Student: The target is an acyl carrier protein from Pseudonocardiaceae, with this sequence: MNAVVVERAGEIKELVCRVLEIEPEKVSDTDLFTDDLGADSMKLIELLANLEIEFDVEIDEDEIERLVNLRGVYDVLSAALDA

The starting binder is an antibody Fv: VH: EVQLVESGGGLVQPGGSLRLSCAASGFTFSTRRMNWVRQAPGKGLEWVGEIRTYARSYTTHYAESVKGRFTISRDDSKNSLYLQMNSLKTEDTAVYYCARFGFIELPGGGLVLLLEPWGQGTTVTVSS VL: DIVMTQTPLSLSVTPGQPASISCKSSQSLVAFYGRNKLNWVLQKPGQSPQRLIYEASNRDSGVPDRFSGSGSGTDFTLKISRVEAEDVGVYYCMQTLELPTFGQGTKLEIK

A model of the two together, with the target as the first chain:
């Protein structure tokens, strides 16, 4: 796991919850954004764009398949920062 | 609506060259990897190759049957995909389709990529 | 490259009877979250290919429930519980785990 992701995990969670309009208080790393937390799947496209802007990285659209929970977000962002 | 329109097919002799085009509309072309797929008369579908985006340095990959003879390129300013075919063989006779990966929502939520859409294709005939 | 092998390559079915098509991959198609990157496509006579099943078992919009997909890893099956005249065409499995590859196709005909 990239050190930036580890250090800023709370900020990443806040960003994700804001974009997906989900309540952060009960979100685990493995809760599914859509099925468990009720997020709109189409907002995942917006989430990808926000991650690129906030961390100044480019993320392949294929990675959207991994944006199913916070663990997936951390993994995708970590890979992009290591590239 | 998403549209992909192939053009540039025709009759060419073995050993010849031909350049196919694919005009894209209805989506952000520059952020999507693009593909060519072909179908020889009376035969099955064969993936020909792909080109990635600027974020992946426009990297290309090819099926073994065309490697070294075909070149995929794109012009993001024109929303266009190209297939340059050199050293053509009679086995290259086919209908050629361009395709992109689109998003589809899973029943349990989340998005996956699926190869779509398929236009009408353009026909290449390699014959003496 | 991942090789996709379909059996049978041709199938003649009496209307109303079931049909089954096997697809085997040269390596596992399991991706993140246990997802199988296997899809089924139908090409009806004179038409462009159309989607049937994605991610091994999910029917695309408008696909009748007599079509079902199953399997995991390297072994996948498409079943039609009762074949109808409109089901004629060539069925392909396709993997998208890596560079996309297709099976040889299975031609379904009505007896």
């Amino acid at each position: 796991m990239n050190a930036v992701v580890v250090e800023r995990a709370g900020e990443i969670k806040e960003l994700v919850c804001r974009v997906l309009e989900i309540e952060p208080e009960k979100v685990s790393d493995t809760d599914l954004f859509t099925d468990d937390l009720g997020a709109d799947s189409m907002k995942l496209i917006e989430l990808l764009a926000n991650l690129e802007i906030e961390f100044d990285v480019e993320i392949d659209e294929d990675e959207i398949e991994r944006l199913v929970n916070l663990r997936g977000v951390y993994d995708v962002l970590s890979a992009a920062l290591d590239a | 609506e998403v549209q992909l329109v192939e053009s540039g097919g025709g009759l060419v002799q073995p050993g010849g060259s031909l350049r196919l085009s694919c005009a894209a509309s209805g989506f952000t072309f520059s952020t999507r990897r693009m593909n060519w797929v072909r179908q020889a008369p009376g035969k099955g579908l064969e993936w020909v190759g792909e080109i990635r985006t600027y974020a992946r340095s426009y990297t290309t990959h090819y099926a073994e049957s065309v490697k070294g003879r075909f070149t995929i390129s794109r012009d993001d300013s024109k929303n266009s995909l190209y297939l340059q075919m050199n050293s053509l063989k009679t086995e290259d006779t086919a209908v050629y389709y361009c395709a992109r990966f689109g998003f589809i929502e899973l029943p349990g939520g989340g998005l996956v990529l699926l190869l779509e859409p398929w236009g009408q294709g353009t026909t290449v005939t390699v014959s003496s | 490259d991942i090789v996709m092998t379909q059996t049978p390559l041709s199938l003649s079915v009496t209307p109303g009877q079931p049909a089954s098509i096997s697809c085997k991959s040269s390596q596992s198609l399991v991706a993140f979250y246990g997802r199988n990157k296997l899809n089924w496509v139908l090409q009806k006579p004179g038409q462009s290919p159309q989607r049937l099943i994605y991610e091994a078992s999910n029917r695309d919009s408008g696909v009748p429930d007599r079509f079902s997909g199953s399997g995991s890893g390297t072994d996948f099956t498409l079943k039609i519980s009762r074949v109808e005249a409109e089901d004629v065409g060539v069925y392909y499995c396709m993997q998208t785990l890596e560079l996309p590859t297709f099976g040889q196709g299975t031609k379904l005909e009505i007896k």

Where does it sit?

Tutor: On helices and loops where the target's hydrophobic Leu44, Ile45 and Ile64 lie beside acidic Asp60, Glu61, Asp62 and Glu65. Every structure and outcome here is computed, and nothing is measured. Binder residues carry HC or LC for heavy or light chain, numbered sequentially along each; unprefixed residues are the target's.

Student: The first step is HC E105Y + HC G108N. HC Glu105 hydrogen-bonds to Ser41, and the HC Gly108 backbone to Thr34. What happens?

Tutor: It scores far below the start, which remains the incumbent, our best so far. No reliable pose emerges, so the new contacts are unknown. Tyrosine may be too bulky beside Ser41.

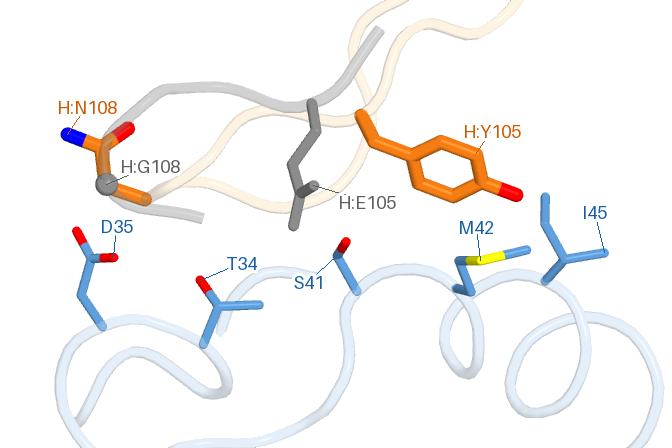
HC E105Y + HC G108N, with old side chains in gray, new ones in orange, and target residues including Thr34 and Ser41 in blue. Here and below, any dashes link polar atoms that lie close in one sampled model; the text follows the consensus of the predictions, so the two can differ.

Student: What about HC R33N + HC G109F + HC V112K? HC Arg33 forms a salt bridge with Asp62, HC Gly109 grazes Thr34 and Ser41, and HC Val112 rests against Glu65.

Tutor: That falls far below the incumbent and cannot be placed with confidence. Asparagine lacks the charge for a salt bridge, which is one plausible cost.

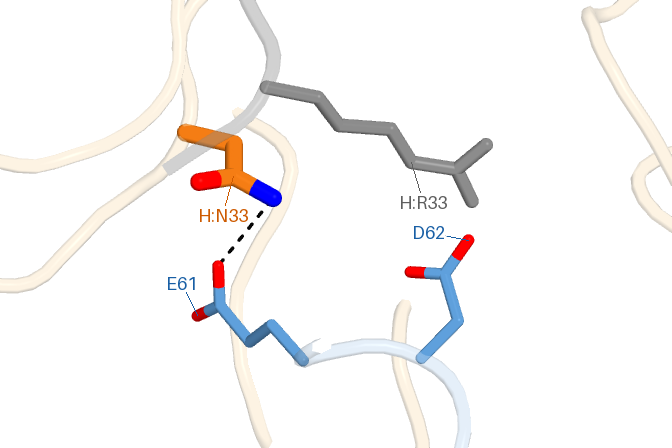
HC R33N beside target Glu61 and Asp62.

Student: And HC L113T + LC R35K + LC P100I? HC Leu113 touches Asp62 and Glu65, bonding to the latter through its own backbone. LC Arg35 hydrogen-bonds to the Glu65 backbone, while LC Pro100 has no lasting contact.

Tutor: It scores below the incumbent, with an uncertain pose. Two shorter side chains around Glu65 may loosen the fit there.

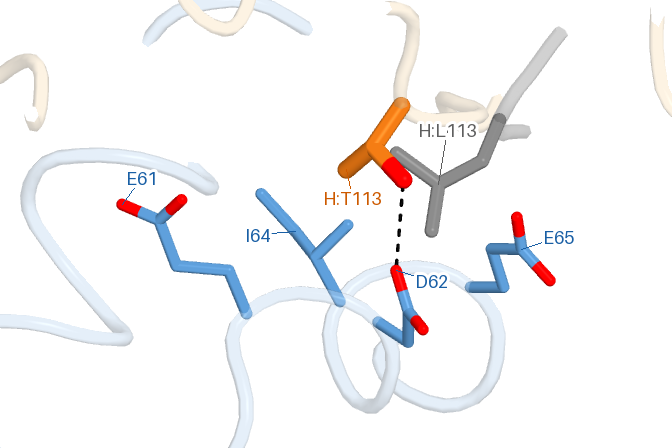
HC L113T near target Asp62 and Glu65.

Student: Next is HC S30N + HC E105D + LC F32S. HC Ser30 makes no steady contact, HC Glu105 meets Ser41, and LC Phe32 lies against Arg66.

Tutor: This lands below the incumbent, without a dependable pose. Aspartate might not reach Ser41, and serine offers Arg66 no ring to lie on.

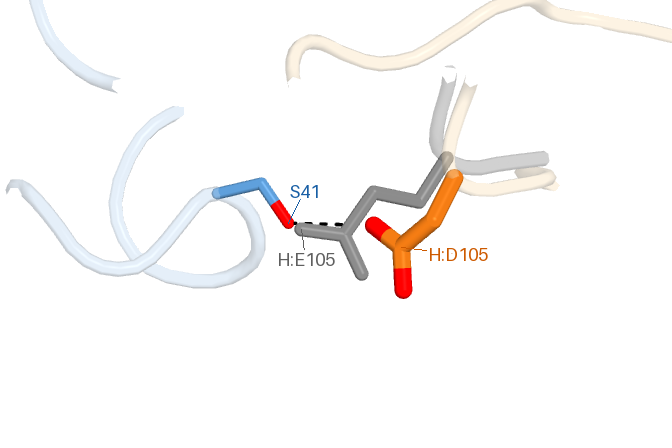
HC E105D beside target Ser41.

Student: How about HC L111F + HC L113F + LC F32S? HC Leu111 nestles among Ser41, Leu44, Ile45 and Ile64, HC Leu113 meets Asp62 and Glu65, and LC Phe32 meets Arg66.

Tutor: Far below the incumbent, and the placement is unresolved. Phenylalanine is hydrophobic like leucine, but its rigid ring may not fit the same space. Losing the ring beside Arg66 could also matter.

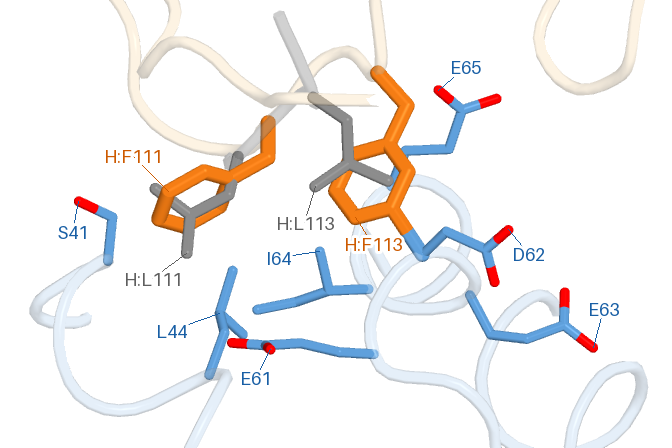
HC L111F + HC L113F near target Leu44, Asp62, Ile64 and Glu65.

Student: Then HC E105D + LC A31R + LC F32K? That changes the partners of Ser41 and Arg66, plus LC Ala31, which has no regular contact.

Tutor: The variant scores far below the incumbent, with no trustworthy pose. Although the target is acidic, positive charges added here could repel Arg66.

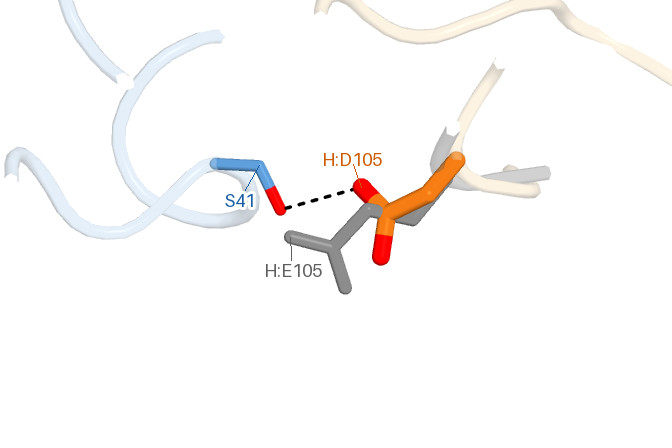
HC E105D with target Ser41.

Student: What of HC R32Y + LC F32W? HC Arg32 pairs with Glu61, and LC Phe32 leans on Arg66.

Tutor: It comes in below the incumbent, its pose in doubt. Either the lost charge or the larger ring could be responsible.

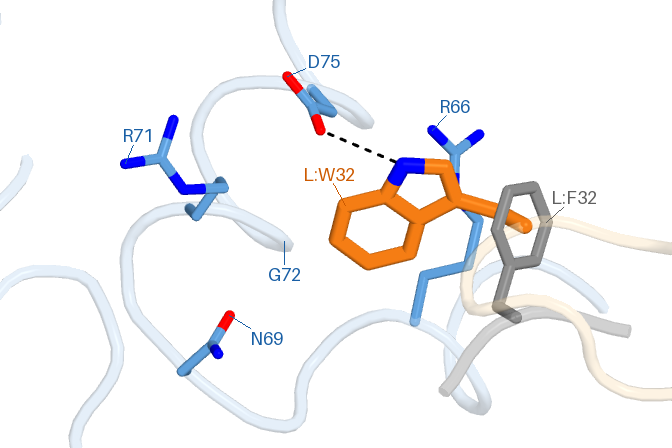
LC F32W near target Arg66, Asn69 and Gly72.

Student: Now HC Y54G + LC A31G + LC N58I. HC Tyr54 only brushes Glu58, and the other two have no stable contact.

Tutor: It scores about level with the incumbent, which stays. None of the new residues engages the target steadily. The salt bridges from HC Arg32 to Glu61 and HC Arg56 to Asp60 disappear, as does HC Phe103's contact with Glu61, so the contacts don't explain the tie.

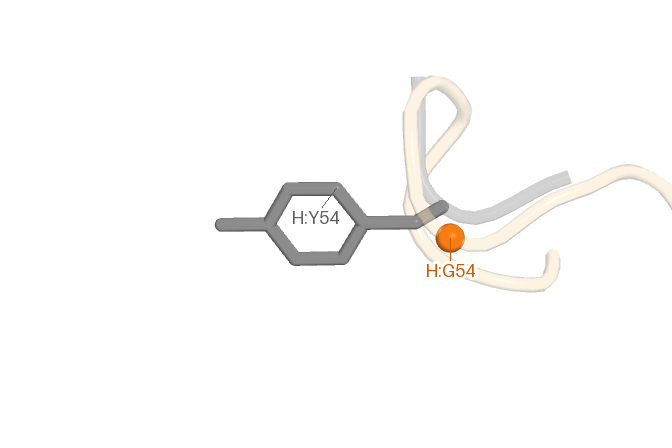
HC Y54G, with the old binder laid onto the new pose and no target residue close enough to draw.

Student: And HC R52Y + HC R56N + HC L111P? HC Arg52 pairs with Asp60 and Asp62, HC Arg56 with Asp60, and HC Leu111 sits on the hydrophobic patch.

Tutor: This drops far below the incumbent, with no convincing pose. Removing two positive charges probably hurts, and proline could distort the loop.

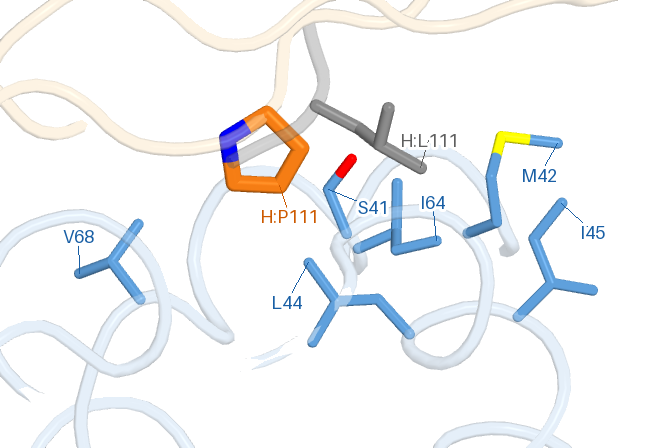
HC L111P near target Ser41, Leu44, Ile45 and Ile64.

Student: What about HC F103Y + HC E116D + LC F32Y? HC Phe103 touches Ile45, Glu61 and Ile64, HC Glu116 has no steady partner on the target, and LC Phe32 touches Arg66.

Tutor: It scores far above the incumbent and replaces it. HC Tyr103 keeps both isoleucine contacts and hydrogen-bonds to Glu61. LC Tyr32 still lies against Arg66 and now hydrogen-bonds to it. HC Arg56 switches its salt bridge from Asp60 to Glu52 and also engages Ile59. Adding hydroxyls while keeping the rings likely suits these partly polar surroundings, though no replacement is isolated.

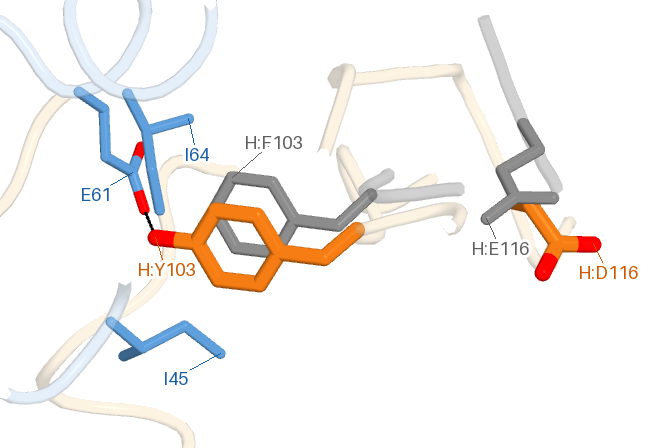
HC F103Y + HC E116D with target Ile45, Glu61 and Ile64.

Student: From there, HC Y103A + HC G109E + LC Y32R? The tyrosines make the contacts you just described, and HC Gly109 skims Thr34, Asp35 and Ser41.

Tutor: The result is far below the incumbent, with no settled pose. Alanine probably leaves the isoleucines uncovered, while the new glutamate and arginine could face like charges at Asp35 and Arg66.

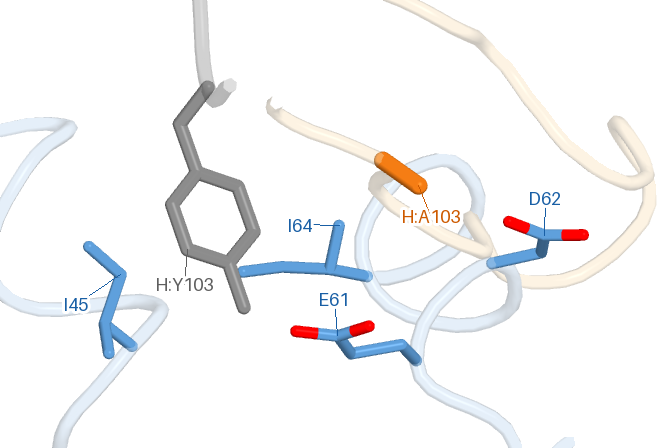
HC Y103A, laid onto the earlier design's pose, near target Ile45, Glu61 and Ile64.

Student: Next, HC T53E + HC G108R + LC L97Y. Of these, only HC Gly108 has a steady contact, its backbone bond to Thr34.

Tutor: This scores above the incumbent, and all three carry forward. HC Arg108 lies against Asp35 in a salt bridge, LC Tyr97 makes no lasting contact, and HC Glu53 sits near the like-charged Glu61. HC Arg33 gains a bridge to Glu61, and HC Arg56 returns from Glu52 and Ile59 to pair with Asp60. The added charge pairs may outweigh the repulsion.

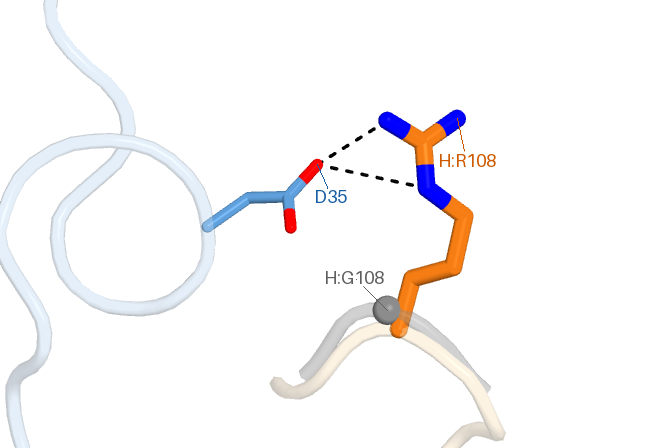
HC G108R beside target Asp35.

Student: How does HC R52K + HC A55D fare? HC Arg52 pairs with Asp60, and HC Ala55 grazes Glu58.

Tutor: About even with the incumbent, so neither is kept. Lysine preserves the bridge, suggesting either positive side chain serves, and aspartate still only grazes Glu58. HC Arg56 swings back to Glu52 and Ile59, while Glu61 trades its bridge with HC Arg33 for a hydrogen bond with HC Tyr103.

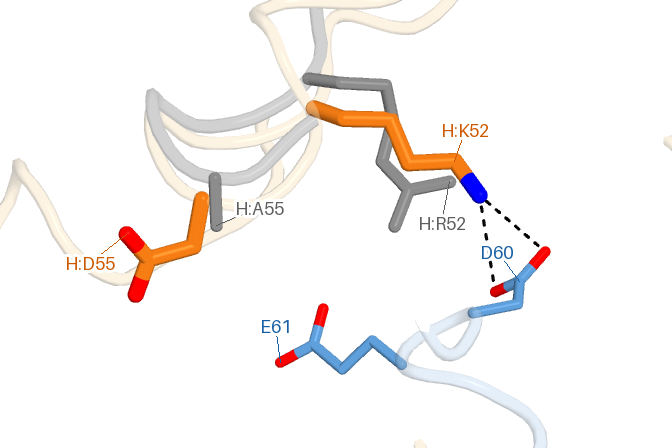
HC R52K + HC A55D near target Asp60 and Glu61.

Student: And HC R56K + HC G110V + LC Y32F? HC Arg56 pairs with Asp60, the HC Gly110 backbone bonds to Ser41, and LC Tyr32 rests on Arg66.

Tutor: It scores far below the incumbent. HC Lys56 turns to Glu52 and the Ile59 backbone, HC Val110 touches Glu65 instead of Ser41, and LC Phe32 stays on Arg66. Hydrogen bonds from HC Leu113 to Glu65 and LC Tyr33 to the Arg66 backbone vanish. Valine may reshape a loop that relies on glycine's flexibility, though the other replacements could contribute.

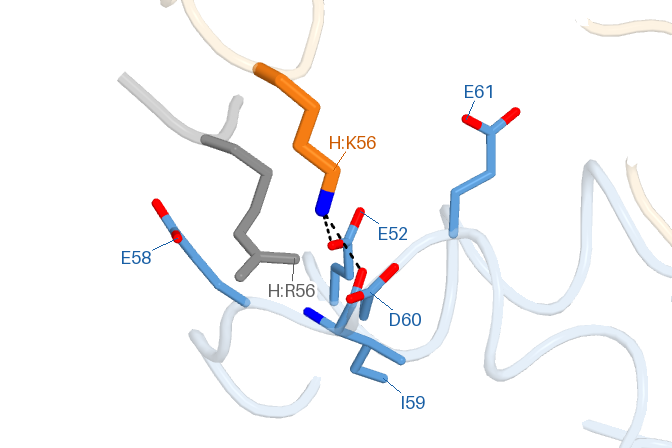
HC R56K near target Glu52, Ile59 and Asp60.

Student: What about LC N58I + LC P100I? Neither old residue contacts the target consistently.

Tutor: The pair scores above the incumbent and takes its place. Neither isoleucine makes a steady contact either, so the contacts offer no explanation. Each appears in an earlier, discarded step, showing how little a group's outcome says about one member.

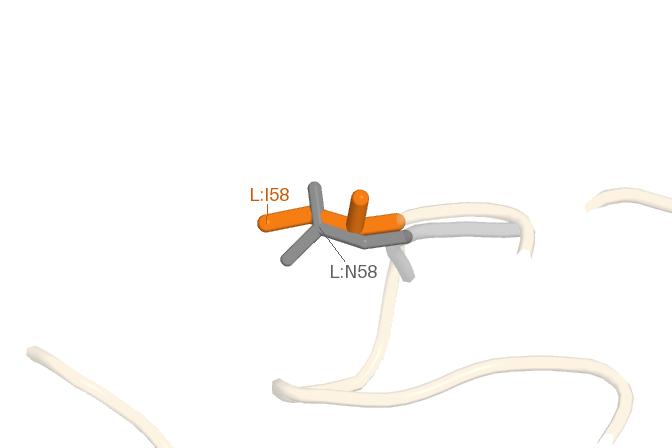
LC N58I, with no target residue close enough to draw.

Student: Then HC R56K + LC R35Y? HC Arg56 now touches Glu58 and Asp60 and bonds to the Ile59 backbone, and LC Arg35 bonds to the Glu65 backbone.

Tutor: That falls far below the incumbent. HC Lys56 only rests against Asp60, and LC Tyr35 merely brushes Glu65 and Val68. Arginine's reach and hydrogen-bond donors probably matter at one or both positions.

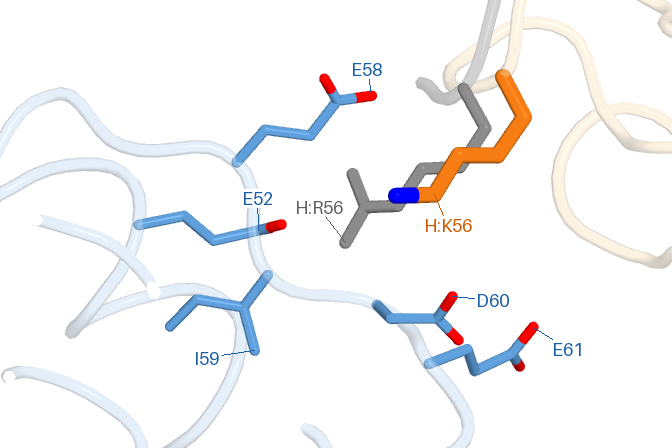
HC R56K near target Glu58, Ile59 and Asp60.

Student: And HC G109T + LC Y33R + LC R35T? HC Gly109 skims Thr34 and Ser41. LC Tyr33 covers Arg66 and Val68 and bonds to the Arg66 backbone, while LC Arg35 holds the Glu65 backbone.

Tutor: It scores far below the incumbent and lacks a credible pose. Both backbone bonds may be lost, and the new arginine could repel Arg66.

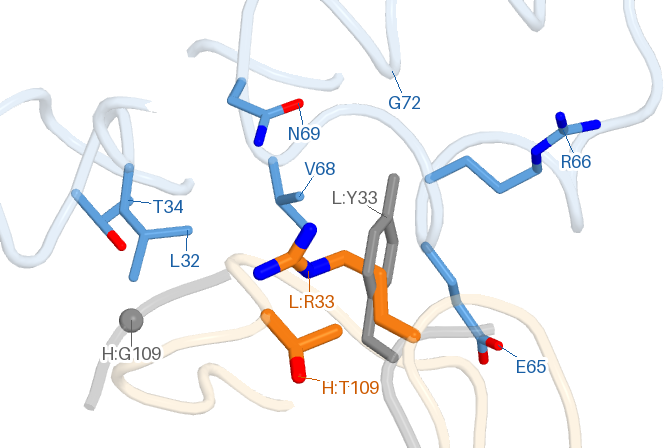
LC Y33R + HC G109T near target Thr34, Arg66 and Val68.

Student: Which design is best overall?

Tutor: The one carrying HC T53E + HC F103Y + HC G108R + HC E116D + LC F32Y + LC N58I + LC L97Y + LC P100I. It scores far above the start, with a confidently predicted interface: VH: EVQLVESGGGLVQPGGSLRLSCAASGFTFSTRRMNWVRQAPGKGLEWVGEIREYARSYTTHYAESVKGRFTISRDDSKNSLYLQMNSLKTEDTAVYYCARFGYIELPRGGLVLLLDPWGQGTTVTVSS VL: DIVMTQTPLSLSVTPGQPASISCKSSQSLVAYYGRNKLNWVLQKPGQSPQRLIYEASIRDSGVPDRFSGSGSGTDFTLKISRVEAEDVGVYYCMQTYELITFGQGTKLEIK

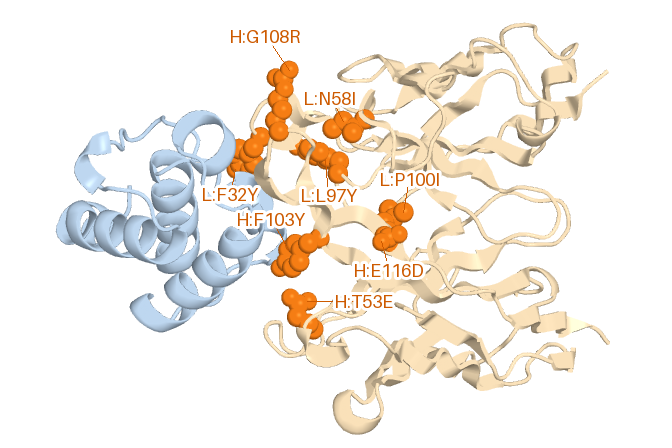
The final complex, with the target pale blue, the binder pale orange and side chains that differ from the start as orange spheres.

Student: So what does this target want from a binder?

Tutor: The predictions favor positive side chains facing the acidic stretch: arginines at HC 32, 33, 52 and 56 around Asp60 to Asp62, with lysine tolerated at HC 52, and LC Arg35 and LC Lys37 at Glu65. They favor HC Leu111 and HC Tyr103 on the hydrophobic patch, HC Leu113 along the acidic stretch, HC Glu105 and HC Gly110 bonding to Ser41, and tyrosines at LC 32 and 33 against Arg66. The role of HC Arg108 is less certain, since its Asp35 bridge is not among the final contacts.

They disfavor stripping the arginines from the acidic stretch, putting positive charge beside Arg66, reshaping the two leucines or enlarging HC Gly109 and HC Gly110. Those warnings come from combined replacements, so each is an inference.